# Fitting a nanobody to a nucleotidyltransferase

How does a binder cover a surface where greasy side chains lie right beside charged ones? On this nucleotidyltransferase from Synergistota, Tyr67, Leu79 and Leu83 offer nonpolar surface, while nearby Lys74 and Arg78 carry positive charge. Burying the first group can pay, but burying the second without polar partners usually costs.

Target sequence: MISFDQYEWALERYGEMLDYWKEAEQNRQADRLVLEAAREALVRRFEYLVESAWKTCKRLLIETEGYSGEIGPKTLFRLAGGLGMLDAETWITFWDAHLGTSHDYSEEKSGALLHHAEALEKQASLLLDAMRLKLAAGAGDG

Starting nanobody: QVQLQESGGGLVQAGGSLRLSCAASGNIFSLKDMGWYRQAPGKEREFVAAIIPGGNTFYADSVKGRFTISRDNAKNTVYLQMNSLKPEDTAVYYCASLDDDYWGQGTQVTVSS

Co-folded model of the target and the binder:
Amino acid sequence: MISFDQYEWALERYGEMLDYWKEAEQNRQADRLVLEAAREALVRRFEYLVESAWKTCKRLLIETEGYSGEIGPKTLFRLAGGLGMLDAETWITFWDAHLGTSHDYSEEKSGALLHHAEALEKQASLLLDAMRLKLAAGAGDG
Amino acid sequence: QVQLQESGGGLVQAGGSLRLSCAASGNIFSLKDMGWYRQAPGKEREFVAAIIPGGNTFYADSVKGRFTISRDNAKNTVYLQMNSLKPEDTAVYYCASLDDDYWGQGTQVTVSS
């Protein structure tokens, strides 16, 4: 049985932190420590959402395509891309970015990671839709 | 370190067939997720087929029913049987170890009308 509940929660929590971070960055009175905490939380939720996408999509494809055995992350994204569920190059970019750490606070590295922040929210929402369609098609169309 | 070597490309008439081979060497114990990609001039590299442990296979919609991926673990070789070839299949075909990002140098397939 495939549930999207954990993925949907991860996406919702990511979106909330993204919105908060964007508003905090624009607030001239925002406490510097609050801004730093929001940035670090967003990076953490970015990482969690990307992991959740991989694991959820993997379980879905195992069920709907009848696979057995281990499927690695980049292989999973490439298979899902071949099925038209997502853009594999974009998701591999997110995957590689999430493997980086947020321990280096350089402005360049933080900015590079956060460059993907809005794209991830959009692409994760599109992937949720694609996974729902894939599950429904397996149940109804054979 | 893994080396992948493609072979079997060439010129073929539309409707014809080719069989590509991808031999793996180096530190290759139980290579897992293998696949084929292709790249036509001026286009992005695109997924063609994959084979994962247990023998499960994936195909791009454009090649389903025409192409078959298989493997021979004893020979550390992956194959792509390409039938009913179309001019649109003209590309450089790359073998890949998908999760590890090892890539071959490619073999040219040209399908003439």

Numbering runs sequentially along each chain, with no antibody scheme. The effect of each substitution is inferred from modelling, so structures and outcomes alike are computed, not measured.

At the start, the binder's CDR2 and framework Phe47 cover the nonpolar patch, while CDR3 and Asp33 of CDR1 face the target's Lys74, Thr75 and Arg78. Each step alters the incumbent, the best design so far. Substitutions are always in the binder.

1. What do p.Tyr59Phe/p.Leu98Ile do? The modelled interface deteriorates. In the incumbent, Tyr59 has no consistent contact, while CDR3's Leu98 rests on the target's Thr75 and hydrogen-bonds through its backbone to Arg78. Isoleucine branches closer to the backbone and may crowd that arrangement, but the variant has no reliable pose to check.

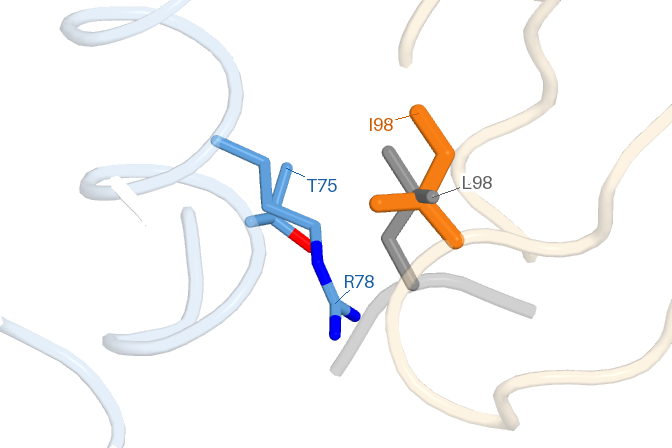
p.Leu98Ile near Thr75 and Arg78, with the old side chain gray, the new one orange and target residues blue. Here and below, any dashes link polar atoms that lie close in one sampled model; some don't hold up in repeat predictions, and the text doesn't count them.

2. How do p.Pro53Lys/p.Asp99Glu fare? Predicted binding is much stronger, and this becomes the incumbent. Like aspartate, Glu99 hydrogen-bonds to the target's backbone at Lys74 and Thr75, a good setting for a carboxylate. It adds packing on Lys74 and a further kind of hydrogen bond to Thr75. In CDR2, position 53 only grazes the target either way, though Asn56 gains a bond to the target's Ser68 backbone. Neither substitution can claim sole credit.

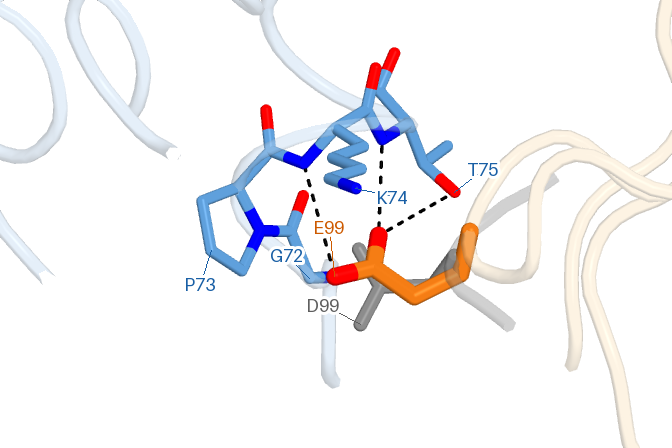
p.Asp99Glu beside target residues Gly72 to Thr75.

3. What about p.Lys53Ile/p.Glu99Trp? The pair is computed to be highly unfavorable. Ile53 remains peripheral, but Trp99 gives up glutamate's bonds to the target's Lys74 and Thr75, making just a backbone bond to Arg78. The binder's Asp101 also loses its salt bridge to Arg78. New contacts elsewhere apparently cannot replace this polar network.

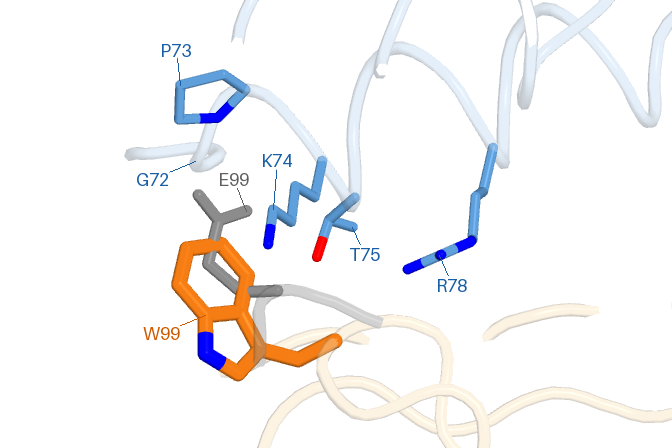
p.Glu99Trp with target residues Gly72 to Thr75 and Arg78.

4. Where do p.Asn56His/p.Glu99Asp lead? Predicted binding is essentially unchanged, so the incumbent stays. His56 still lies against the target's Tyr67, and its hydrogen bond moves from the Ser68 backbone to that of Glu65. Asp99 keeps only a bond to Thr75. Either acid may serve at 99, unless histidine is masking a loss.

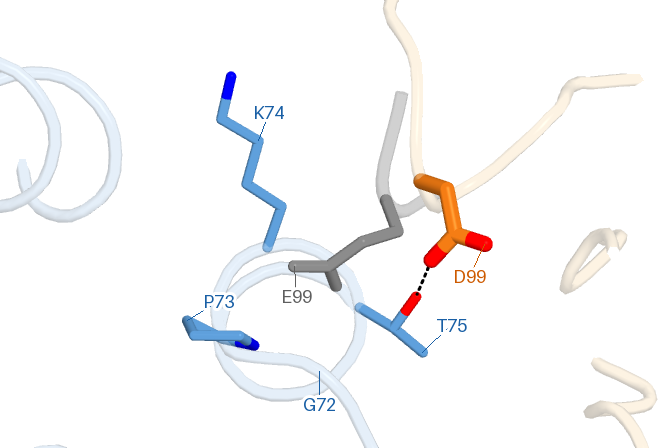
p.Glu99Asp next to the target's Gly72, Lys74 and Thr75.

5. What happens with p.Asp33Trp? It is predicted to weaken binding. The CDR1 aspartate hydrogen-bonds to the target's Thr75. Tryptophan abandons that bond, spreads over Tyr67, Ile71, Thr75 and Leu79, and bonds to the Glu70 backbone. Meanwhile the binder's Ile52 loses Tyr67 and Asn56 loses Ser68, suggesting that the ring gains its contacts at CDR2's expense.

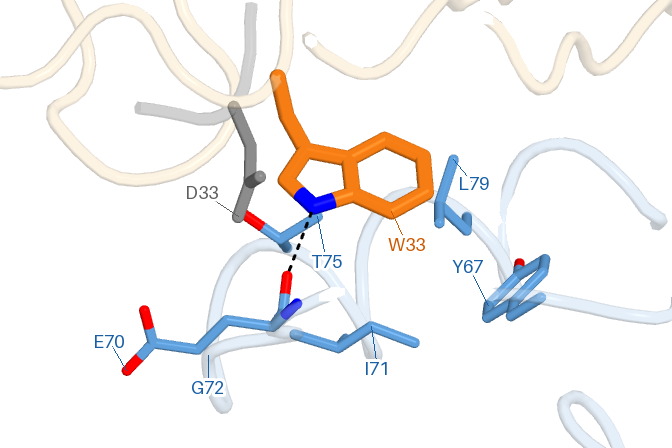
p.Asp33Trp among the target's Tyr67, Glu70, Ile71, Thr75 and Leu79.

6. How does the site respond to p.Ala50Leu/p.Leu98Ile? The modelled interface deteriorates. In CDR2, Ala50 hardly reaches the target, whereas Leu50 presses on Thr75 and Leu79. However, the binder's Phe47, Asn56 and Phe58 each lose a contact, and Ile98 lacks leucine's backbone bond to Arg78. Crowding from either substitution could be responsible.

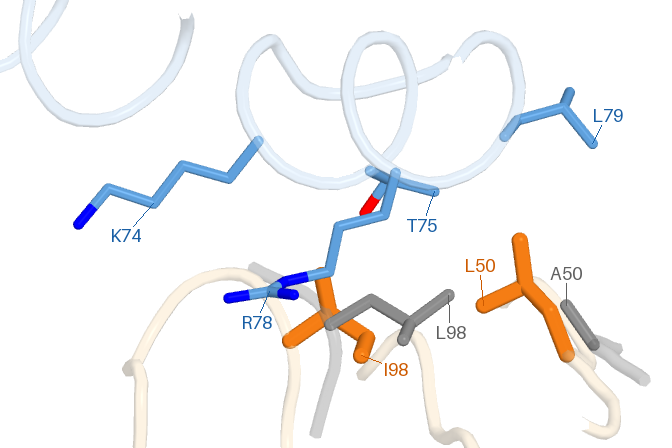
p.Ala50Leu/p.Leu98Ile facing the target's Lys74, Thr75, Arg78 and Leu79.

7. What is the effect of p.Leu98Lys? Predicted binding is far weaker, and no dependable pose emerges. Leucine lies against the target's Thr75 and Arg78. Lysine would bring a positive charge close to Arg78 and Lys74, so repulsion is a plausible cause.

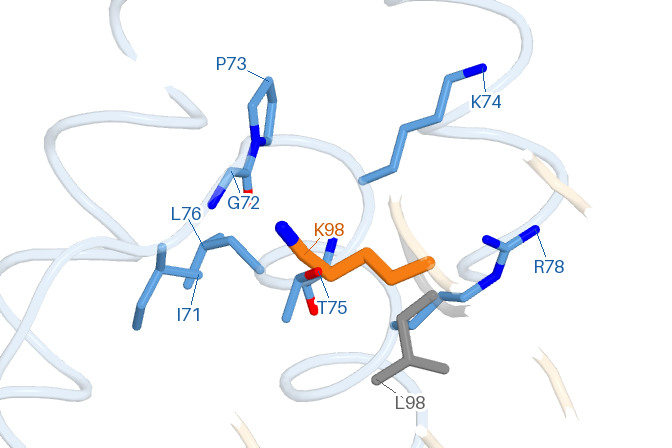
p.Leu98Lys laid onto the incumbent's pose, near the target's Lys74, Thr75 and Arg78.

8. What comes of p.Leu98Met/p.Asp101Ser? The modelled interface is about as good as before, and the incumbent stands. Met98 preserves leucine's contacts and also reaches the target's Leu79. Ser101, in CDR3, replaces the salt bridge to Arg78 with a hydrogen bond. That charge pair seems dispensable here, although methionine may be compensating.

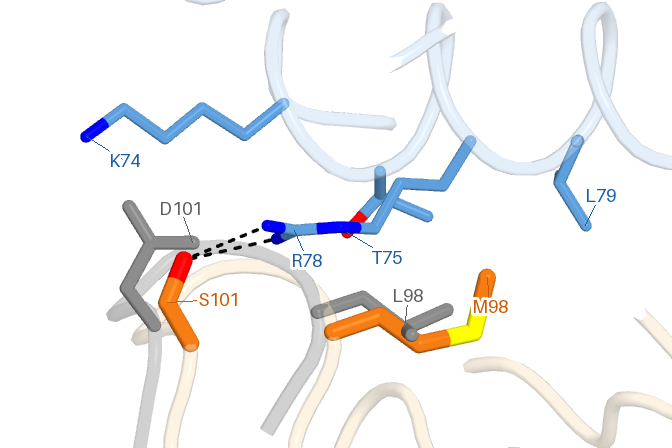
p.Leu98Met/p.Asp101Ser with the target's Thr75, Arg78 and Leu79.

9. And p.Asp33Tyr? This is computed to be strongly unfavorable. Like tryptophan, tyrosine trades the hydrogen bond to the target's Thr75 for one to the Glu70 backbone. The binder's Glu99 also loses its hold on Gly72 and the Lys74 backbone, and Phe47 leaves Leu79. Both aromatics suggest that bulk at 33 disturbs neighboring contacts.

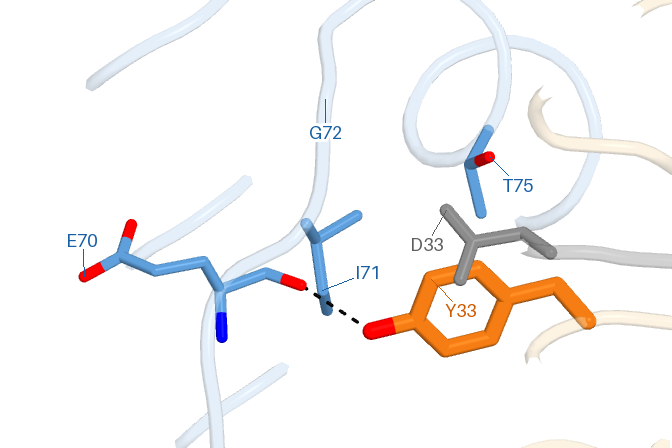
p.Asp33Tyr beside the target's Glu70, Ile71, Gly72 and Thr75.

10. How does p.Phe58Leu perform? The modelled interface improves, giving a new incumbent. In CDR2, phenylalanine lies across the target's Glu65, Tyr67 and Leu79, whereas leucine settles on Leu79 and Leu83. A smaller aliphatic side chain probably fits this leucine pair better, even though the binder's Phe47 loses touch with Leu79.

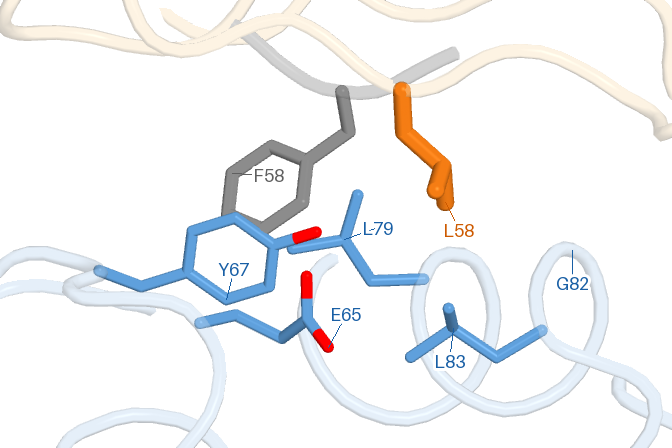
p.Phe58Leu among the target's Glu65, Tyr67, Leu79 and Leu83.

11. What follows from p.Leu58Met/p.Ser97Ile? Predicted binding drops sharply. Met58 touches the same two target leucines. In CDR3, Ser97 only brushes Arg78, and Ile97 makes no lasting contact. These contacts do not explain the loss, though a branched residue at 97 might reshape the loop.

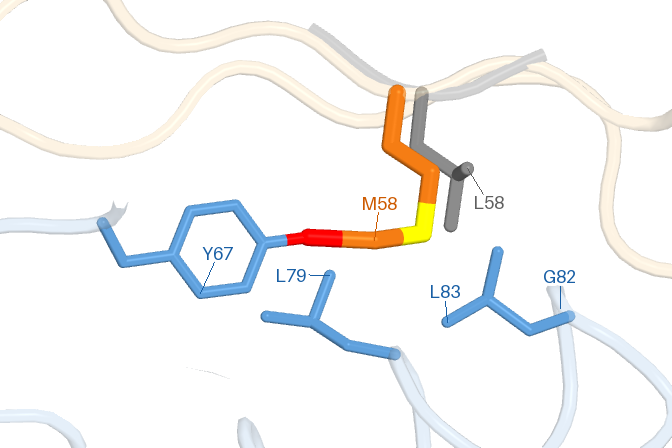
p.Leu58Met near the target's Leu79 and Leu83.

12. What do p.Ser97Pro/p.Asp101Asn bring? The modelled interface deteriorates badly. Pro97 stays marginal, Asn101 reduces the salt bridge with the target's Arg78 to a hydrogen bond, and the binder's Asp33 loses its bond to Thr75. Since neutral serine was tolerated at 101 alongside Met98, proline's constraint on the backbone is the likelier cause, though it is not isolated.

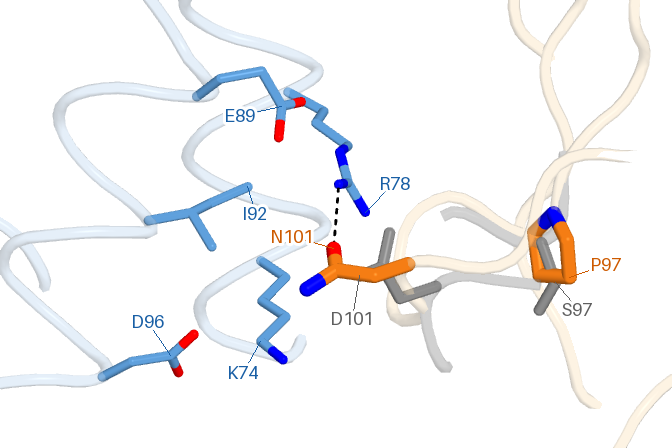
p.Ser97Pro/p.Asp101Asn with the target's Lys74, Arg78, Glu89 and Asp96.

13. How does p.Asp101Trp turn out? Predicted binding is weaker. The ring lies against the target's Arg78 in place of the salt bridge. The binder's Phe-free CDR3 also rearranges: Leu98 stops packing on Arg78, and Glu99 loses Gly72 and the Lys74 backbone. Tryptophan can pair well with arginine, but here its bulk seems to unsettle the loop.

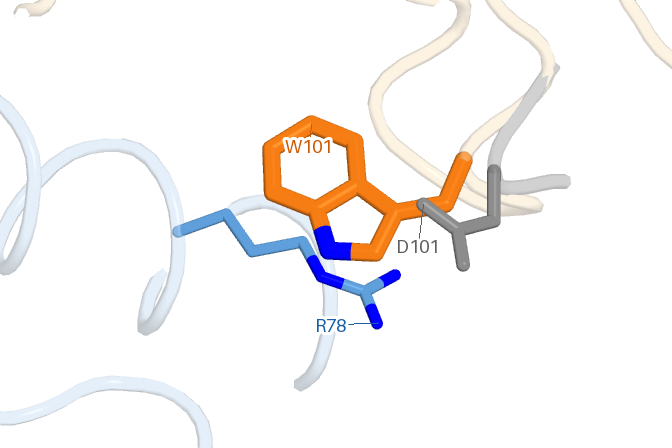
p.Asp101Trp at the target's Arg78, with the old binder laid onto the new pose.

14. What does p.Glu99Leu do? It is predicted to weaken binding greatly, and the model finds no convincing pose. Leucine's side chain cannot accept hydrogen bonds, so it would presumably cover the target's backbone at Lys74 and Thr75 without satisfying it.

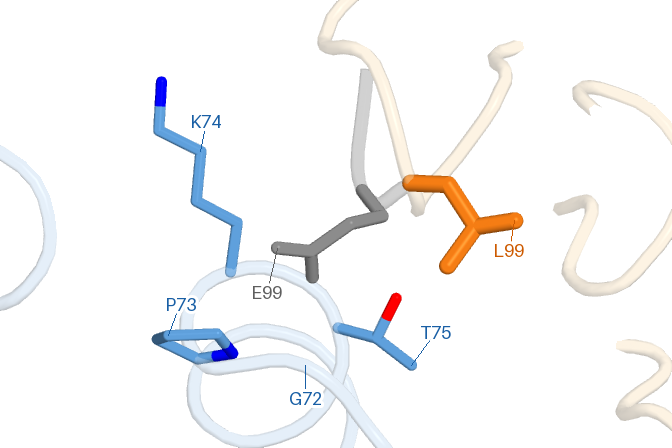
p.Glu99Leu laid onto the incumbent's pose, beside target residues Gly72 to Thr75.

15. What about p.Leu58Lys/p.Ser97Asn? The combination is computed to be very unfavorable, with no trustworthy pose. Lysine would put a charge where leucine meets the target's Leu79 and Leu83, a poor chemical match. But Ser97, which hardly touches the target, changes too, so the cause remains uncertain.

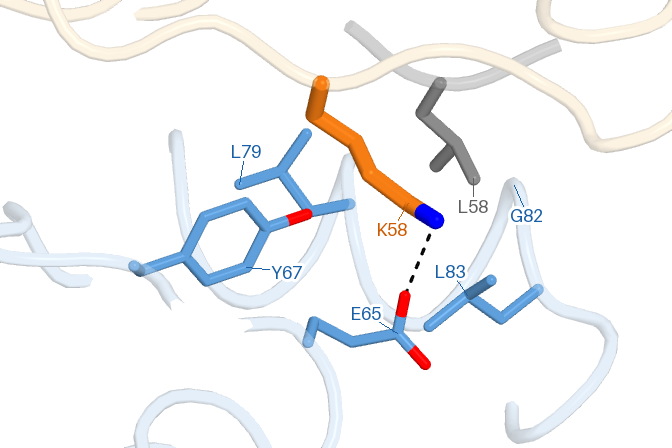
p.Leu58Lys near the target's Tyr67, Leu79 and Leu83.

16. How does p.Glu99Tyr compare? Predicted binding is much weaker, and the pose is again unresolved. Tyrosine can hydrogen-bond, but its single hydroxyl on a rigid ring is probably a poor stand-in for a carboxylate at the target's Lys74 and Thr75.

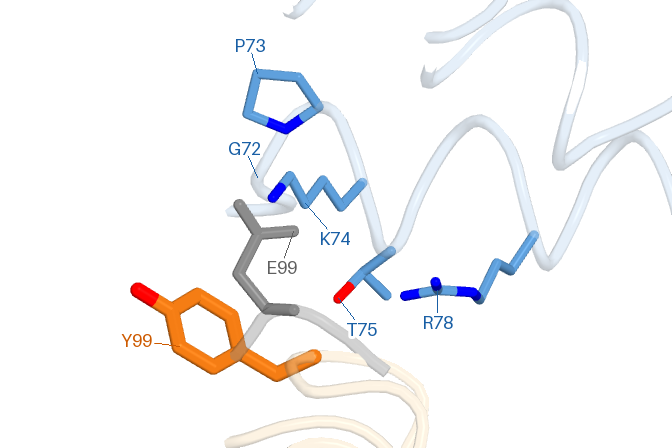
p.Glu99Tyr with target residues Gly72 to Thr75 and Arg78.

17. What results from p.Ile52Val/p.Leu98Phe? The pair is predicted to strengthen binding and becomes the incumbent. In CDR2, Val52 keeps the target's Tyr67 and Leu79 while releasing Ile71. Phe98 retains leucine's contacts with Thr75 and Arg78, offering the arginine a flat aromatic face. The binder's Glu99 adds packing on Thr75 and a bond to the Gly72 backbone. Better seating of CDR3 may explain the gain, but either substitution could drive it.

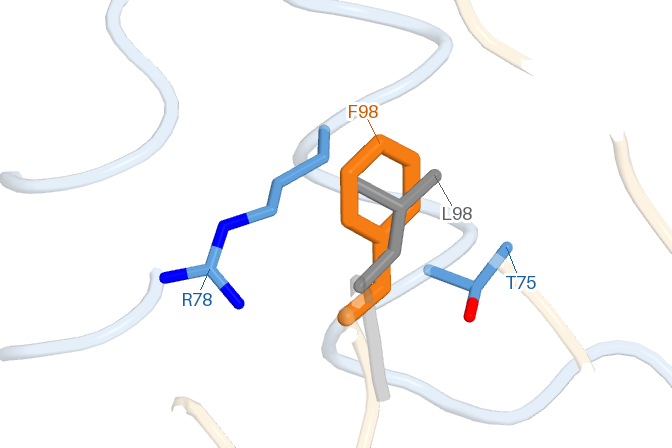
p.Leu98Phe against the target's Thr75 and Arg78.

The best design overall carries p.Ile52Val/p.Pro53Lys/p.Phe58Leu/p.Leu98Phe/p.Asp99Glu. Its interface is modelled with confidence, and its predicted binding is far stronger than the starting nanobody's.

Final sequence: QVQLQESGGGLVQAGGSLRLSCAASGNIFSLKDMGWYRQAPGKEREFVAAIVKGGNTLYADSVKGRFTISRDNAKNTVYLQMNSLKPEDTAVYYCASFEDDYWGQGTQVTVSS

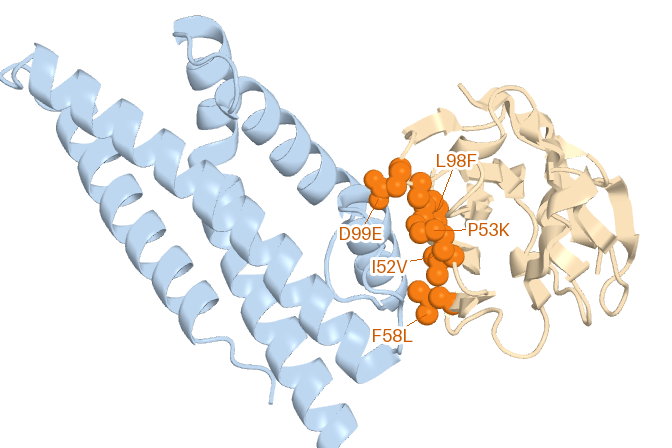
The final complex, with the target pale blue, the binder pale orange and side chains that differ from the start as orange spheres.

What does this target want? Around its Gly72, Lys74 and Thr75, the predictions favor an acid at binder position 99, and the small Asp33 to hydrogen-bond with Thr75. Against Thr75 and Arg78, they favor a nonpolar residue at 98: phenylalanine in the best design, with leucine or methionine also workable. Asp101 pairs with Lys74 and Arg78, although it sits near the target's acidic Glu89 and Asp96, and serine may be an acceptable replacement.

Over the target's Tyr67, Leu79 and Leu83, the predictions favor modest aliphatic side chains, Val52 and Leu58, with the polar Asn56 bonding to the target's backbone at the edge.

They disfavor aromatics at 33, large uncharged residues at 99, lysine at 98 and tryptophan at 101. Isoleucine at 98 and replacements for Ser97 also look risky, though each was tried only alongside another substitution. Throughout, added contacts deserve caution when they cost the neighbors theirs.